Q: The target is a nuclear transport factor 2 family protein from Sphingomicrobium.

Target sequence: MKLMIGAAMMAASLYAYPAHAQEWSDDQADVWGAVSAYWEAHVDGNTWHEAMTDGSYGWGGQSLLPRSREQMASFSRVFGAEGEVLHYQLDPLAITVHGDTALVHYMANIIETNHKGEREANVERCSDTMVREDGEWKFLGWGCADMGGDD

Starting nanobody: QVQLVESGGGLVQPGGSLRLSCAASGSISSINAIGWYRQAPGKQRELVAHIFSDGITDYADSVKGRFTISRDNAKNTVYLQMNSLKPEDTAVYYCNELYPGFGGLRLRPNKDPDSWGQGTQVTVSS

Predicted starting complex, target first:
């Protein structure tokens, strides 16, 4: 794939590589930056719900129903001190930006301690719906599926 | 480590009721989430209900309105009241903890194979 996206930005212009050389447009890079920053802020301060819009819903792992922003805040309050994230890596796979809405697909690799202090590795396939409000990208919807472990 | 033991299964006719018990070897007041699962022959184990320490409950669509999960911290027991039982409810039923993951934002199943008990058989025979 050619490094140069088109013009003005396009003007930005700078790189051409294979079909998925991770050449994101400026808007795609902004969305990914927001997703990445929210993951980092959560790990540091357990503040994930602050990045969610009013009326948003998403999946909380093995929960049986989607959870609202308010339910995610309650979940964080009940569980927020359990375990520790030791390492994570996010890999963006596809990002679609349509005006002030974006859909982000990515892989997450997470190493964390469980309630017994044992290390667990989790690989998740994630999709988030993002909306831009007042110049900020926030979550409208989210969800990750475990890619399978042993069982 | 708290151990969980299932009981209360049995043979019932369609439309009948059973109450399953998940008894803990220690206090359940510190356990943030407990779930009931079932596994029918040839199928994967599936979560059918769970209850959080703050009392919030959730149910799979297949059992909603028929099953009720509850916890009694004084008895260190979680119950699954199963009403209007159907042949499709035939399975071995297990309880286990669900763990917070990713700093409390993910609800994960217990991945330790040794944490799972023997389960309790529920058979609904027409």

A: Every structure and outcome here is a computational prediction, with nothing measured in a lab.

Q: What do Y99L, P100E, L107P and P109R do in the binder's CDR3?

A: Together they are expected to hurt badly. Originally, Y99 lies against target H115, P100 against target F79 and E82, and P109 against target Q62, while L107 makes backbone hydrogen bonds with target G60 and Q62. The mutant cannot be placed reliably, but proline's missing amide hydrogen may disrupt that pairing.

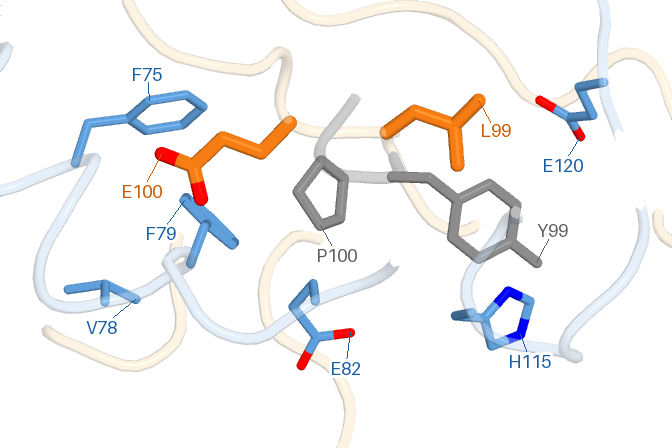
P100E and Y99L overlaid on the earlier pose near target F79, E82 and H115, with old side chains gray, new ones orange and target residues blue. In every panel, a dashed line is a polar contact in that particular model; the text counts only contacts that most of the models share.

Q: And Y99N, L105T, L107M and R108Y?

A: This mutant ranks lower, and its placement is uncertain. L105 normally nestles against target H42, W48 and M72, and R108 forms salt bridges with target E112 and E124. Losing hydrophobic bulk and positive charge could both matter.

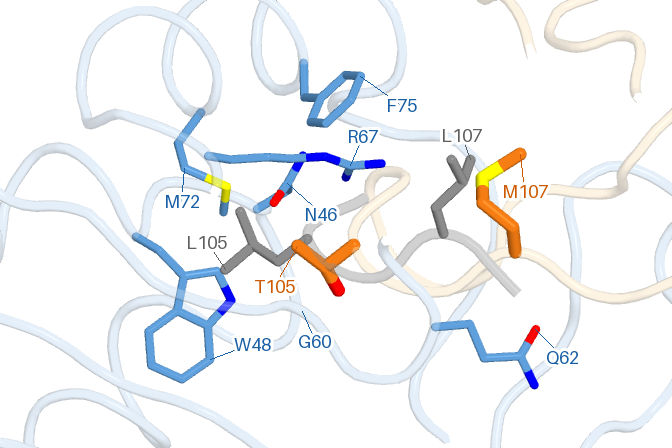
L105T and L107M near target W48, Q62 and M72.

Q: What about G104S alone?

A: It is predicted to bind worse. This CDR3 glycine only grazes target F75 and F79, and without a dependable mutant structure, the contacts offer no explanation.

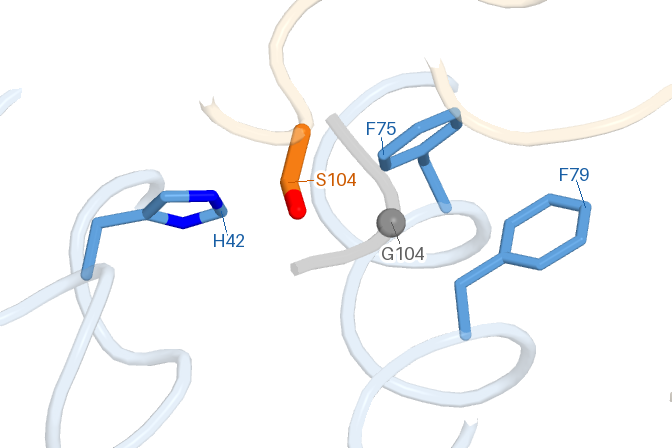
G104S near target H42, F75 and F79.

Q: How does N32T in CDR1 fare with P100T and P109E?

A: The mutant ranks higher and becomes the incumbent. T32 keeps its contacts with target F79 and E82, dropping V78, and E109 still meets target Q62. Where proline only packed, T100 hydrogen-bonds to target G80 and E82 and rests against F75. Its hydroxyl and free backbone amide plausibly help, though no mutation is isolated.

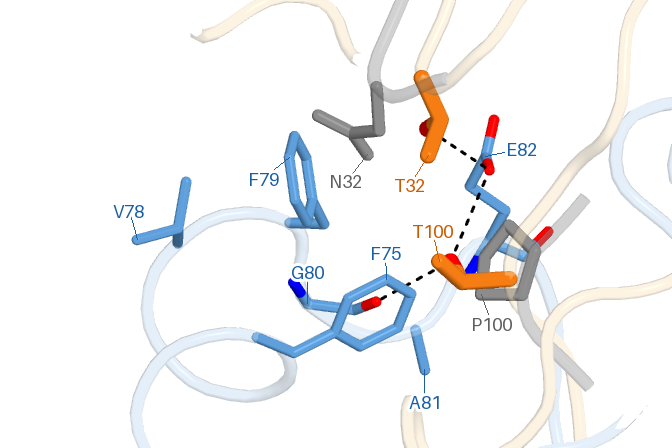
P100T and N32T near target F79, G80 and E82.

Q: Suppose that design takes Y59R, Y99K and L107Y?

A: A much weaker binder is expected, with no clear docking position. In the incumbent, CDR2's Y59 hardly reaches target L64, whereas Y99 lies against target N114 and H115 and hydrogen-bonds to E120. Removing that ring, or crowding L107's backbone pairing, may be responsible.

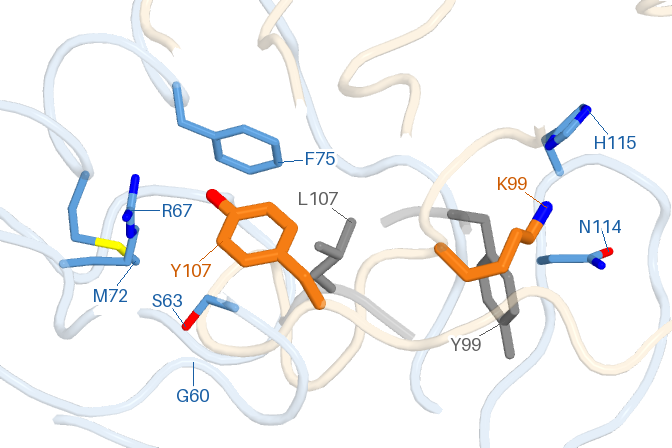
L107Y and Y99K near target G60, N114 and H115.

Q: What of S53L and D58T in CDR2, plus Y99E?

A: They rank far lower. S53 only brushes target F79, but D58 contacts target L64 and L65 and pairs with R67. The new contacts are uncertain, though threonine cannot keep that salt bridge and E99 might repel target E120.

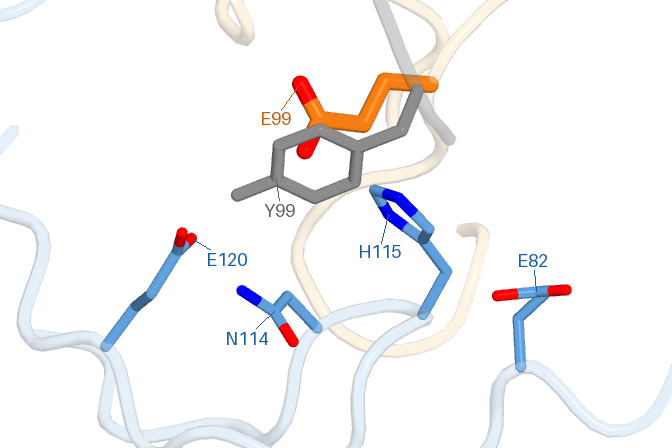
Y99E near target N114, H115 and E120.

Q: And K111F by itself?

A: It is expected to hurt greatly. This CDR3 lysine hydrogen-bonds to target N122 and forms a salt bridge with D146, while phenylalanine finds no stable partner. Binder T100 also loses bonds to the target backbone, suggesting that the lysine anchors the wider loop.

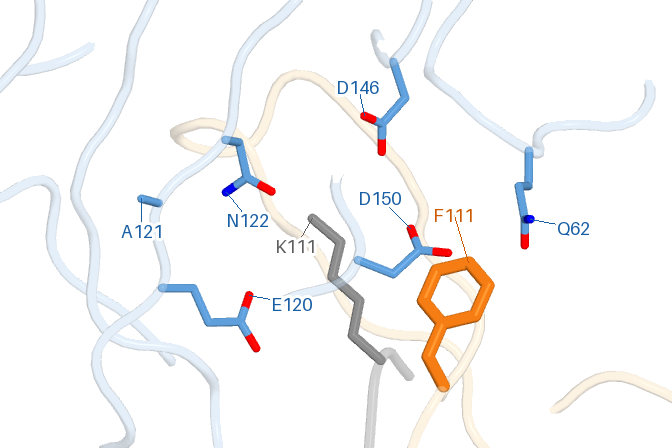
K111F near target N122 and D146.

Q: What happens with T32S, F52L and T100P?

A: Predicted binding worsens, and the binder shifts. S32 preserves its contacts. In CDR2, L52 keeps target F75 but trades R67 and F79 for V78. P100 packs against target F79 and E82 without threonine's hydrogen bonds, a likely part of the cost.

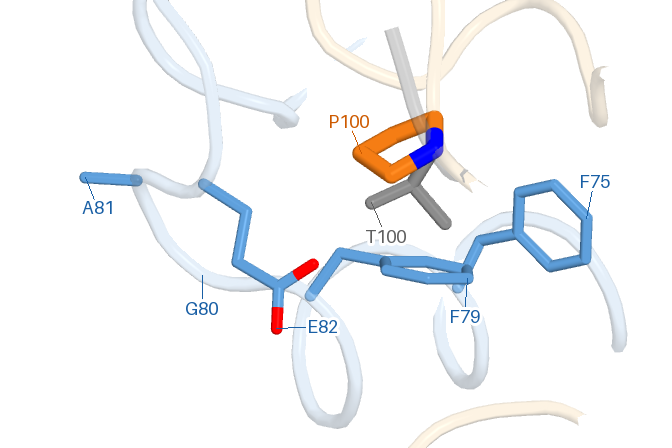
T100P near target F79, G80 and E82.

Q: How about G104A?

A: It is expected to help, and is carried forward. Alanine settles against target G80 and A81, and its backbone hydrogen-bonds to target S76, although binder T100 loses one bond. A nonpolar methyl may suit this spot better than serine's polar side chain, but serine was tried in a different background.

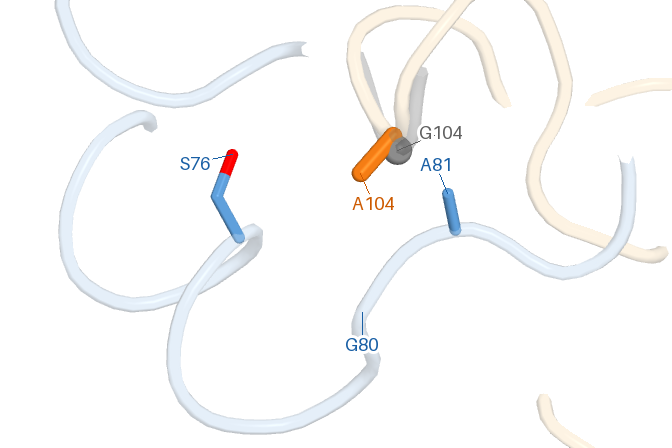
G104A near target S76, G80 and A81.

Q: What follows from F52D, F102P and L107S?

A: The mutant is predicted to bind far worse, with no trustworthy placement. F52 had rested against target R67, F75 and F79. CDR3's F102 had contacted target W39, V43, V85 and I110, its backbone bonding to E112. Aspartate and proline probably serve these largely hydrophobic patches poorly.

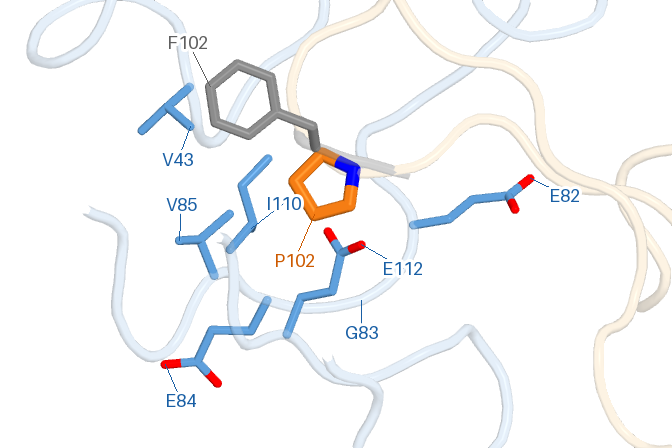
F102P near target V43, V85, I110 and E112.

Q: And H50M, R106D, R108H and K111V?

A: These rank far below the incumbent. CDR2's H50 had bonded to the backbone of target L64, while the three basic residues paired with target E112, E124 and D146. The new geometry is unresolved, but stripping positive charge and adding aspartate beside an acidic patch is probably unfavorable.

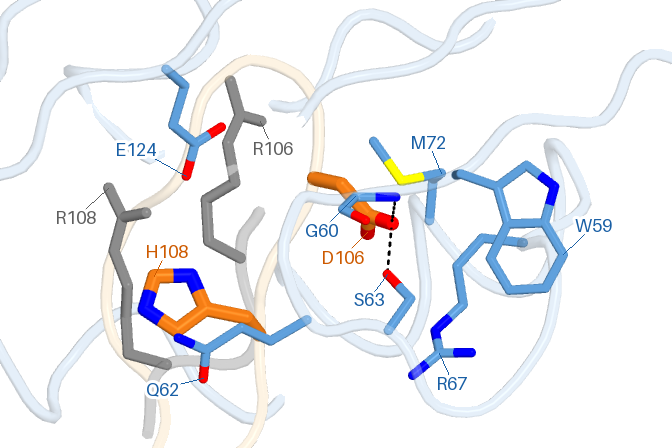
R106D and R108H near target G60, Q62 and E124.

Q: What does G103V do?

A: It is expected to weaken binding sharply. This CDR3 glycine just skims target A81 and V85. Valine may not fit the space or the loop's backbone angles, though no reliable structure confirms either.

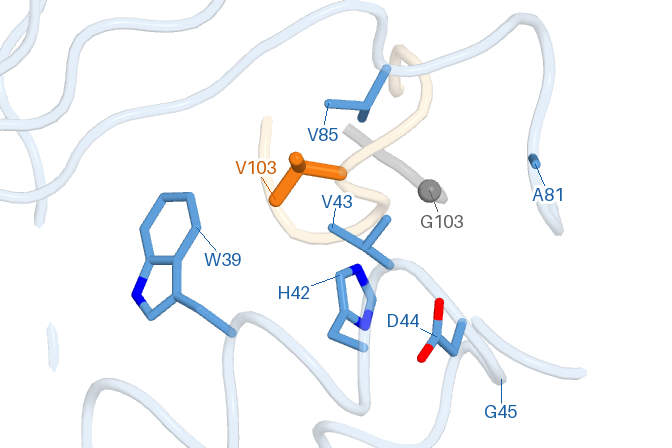
G103V near target A81 and V85.

Q: How do D54T, D58E, F102L and R106T fare?

A: They are predicted to bind better, giving a new incumbent. In CDR2, T54 leans on target F79, and the longer E58 adds contact with target L65, a bond to L64's backbone and a salt bridge with R67. L102 stays against target W39 and I110, exchanging V43 and V85 for H42. T106 gives up the salt bridge to target E124 and bonds to G61's backbone. Credit cannot be divided among the four.

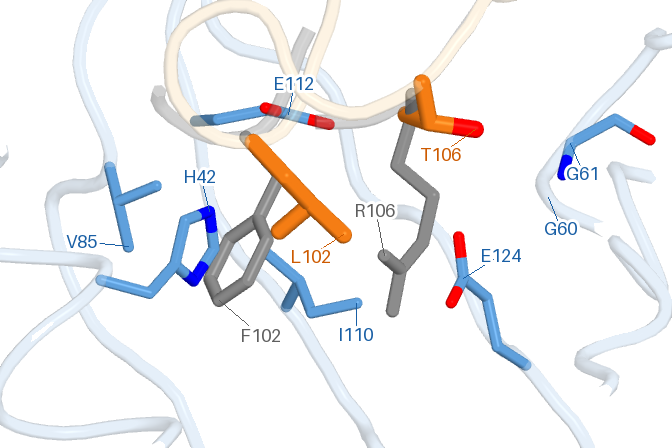
F102L and R106T near target H42, G61, I110 and E124.

Q: What if E58D, T100P and A104G restore three original residues?

A: The mutant ranks lower. D58 keeps the salt bridge to target R67 but misses the bond to L64's backbone. P100 forfeits hydrogen bonds to target G80 and E82, and G104 scarcely reaches target S76 and G80. Any of these losses could contribute.

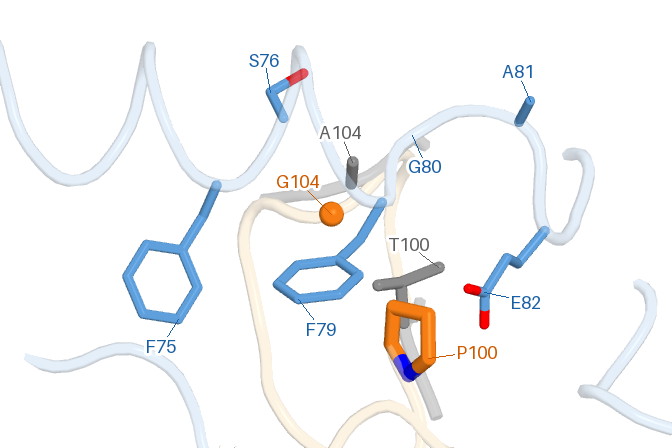
T100P and A104G near target S76, G80 and E82.

Q: And Y99T, G101P, T106S and D112F, all in CDR3?

A: They are expected to hurt severely, and the complex is uncertain. The mutations remove Y99's ring from beside target H115 and D112's charge from beside target K116. Proline may distort the loop where G101 grazed target E112, while serine could in principle retain T106's bond to target G61.

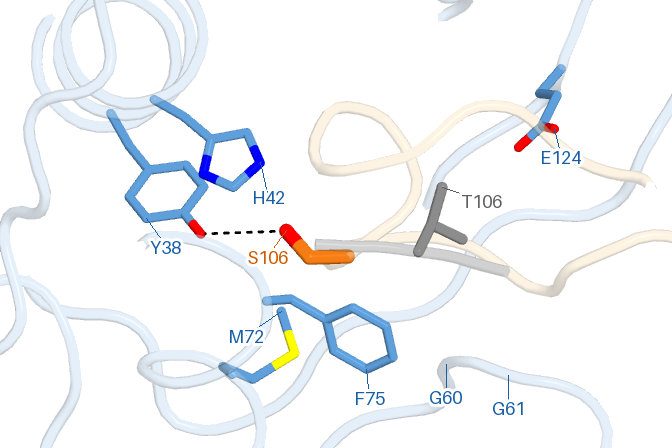
T106S near target G60, G61 and E124.

Q: What about G103Y, L105H, K111R and D112N?

A: Predicted binding is far worse. Y103 reaches target W39, while H105 keeps target M72 but abandons H42 and W48 for Y38. R111 retains target N122 and D146, and N112 swaps the salt bridge to target K116 for a hydrogen bond to E118. Bulk at 103 and lost hydrophobic packing at 105 are plausible causes.

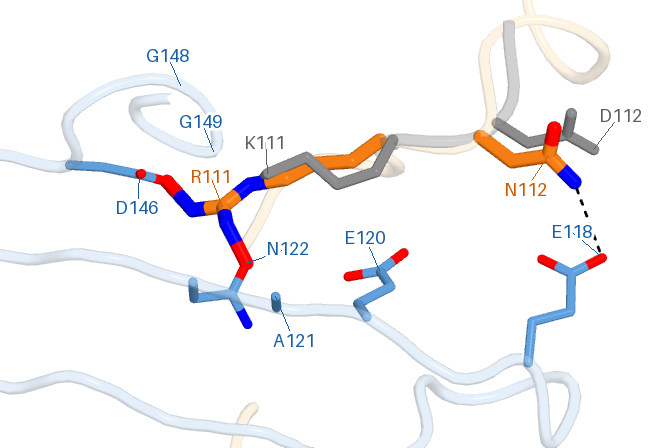
K111R and D112N near target E118, N122 and D146.

Q: Which design is best overall?

A: The incumbent carrying N32T, D54T, D58E, P100T, F102L, G104A, R106T and P109E. It ranks far above the start, with moderate confidence in its predicted interface.

Final sequence: QVQLVESGGGLVQPGGSLRLSCAASGSISSITAIGWYRQAPGKQRELVAHIFSTGITEYADSVKGRFTISRDNAKNTVYLQMNSLKPEDTAVYYCNELYTGLGALTLRENKDPDSWGQGTQVTVSS

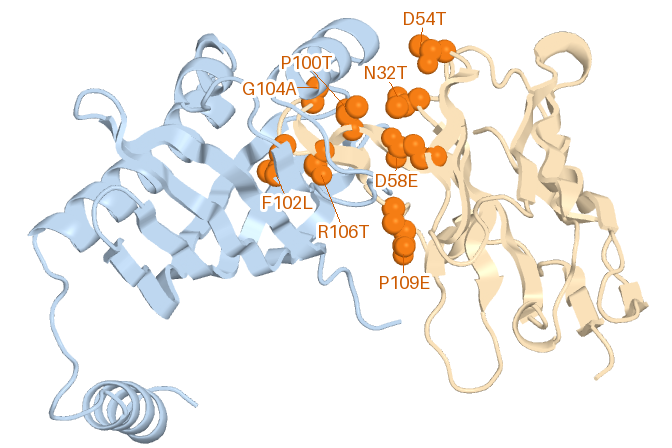
The final complex, with the target pale blue, the binder pale orange and mutated side chains as orange spheres.

Q: What does this target want from a binder?

A: The predictions favor hydrophobic binder residues at 52, 102 and 105, facing the target's F75/F79, W39/I110 and W48/M72 patches respectively. They also favor T100 bonding to target E82, E58 pairing with target R67, Y99 against target H115, and backbone pairing between L107 and target Q62. Positive charge at 108 appears to suit the acidic patch. All of these rest on combined mutations.

Single mutations give firmer support to lysine at 111, alanine at 104 and glycine at 103. The predictions argue against phenylalanine at 111, serine at 104 and bulk at 103 and, less directly, against adding prolines to CDR3.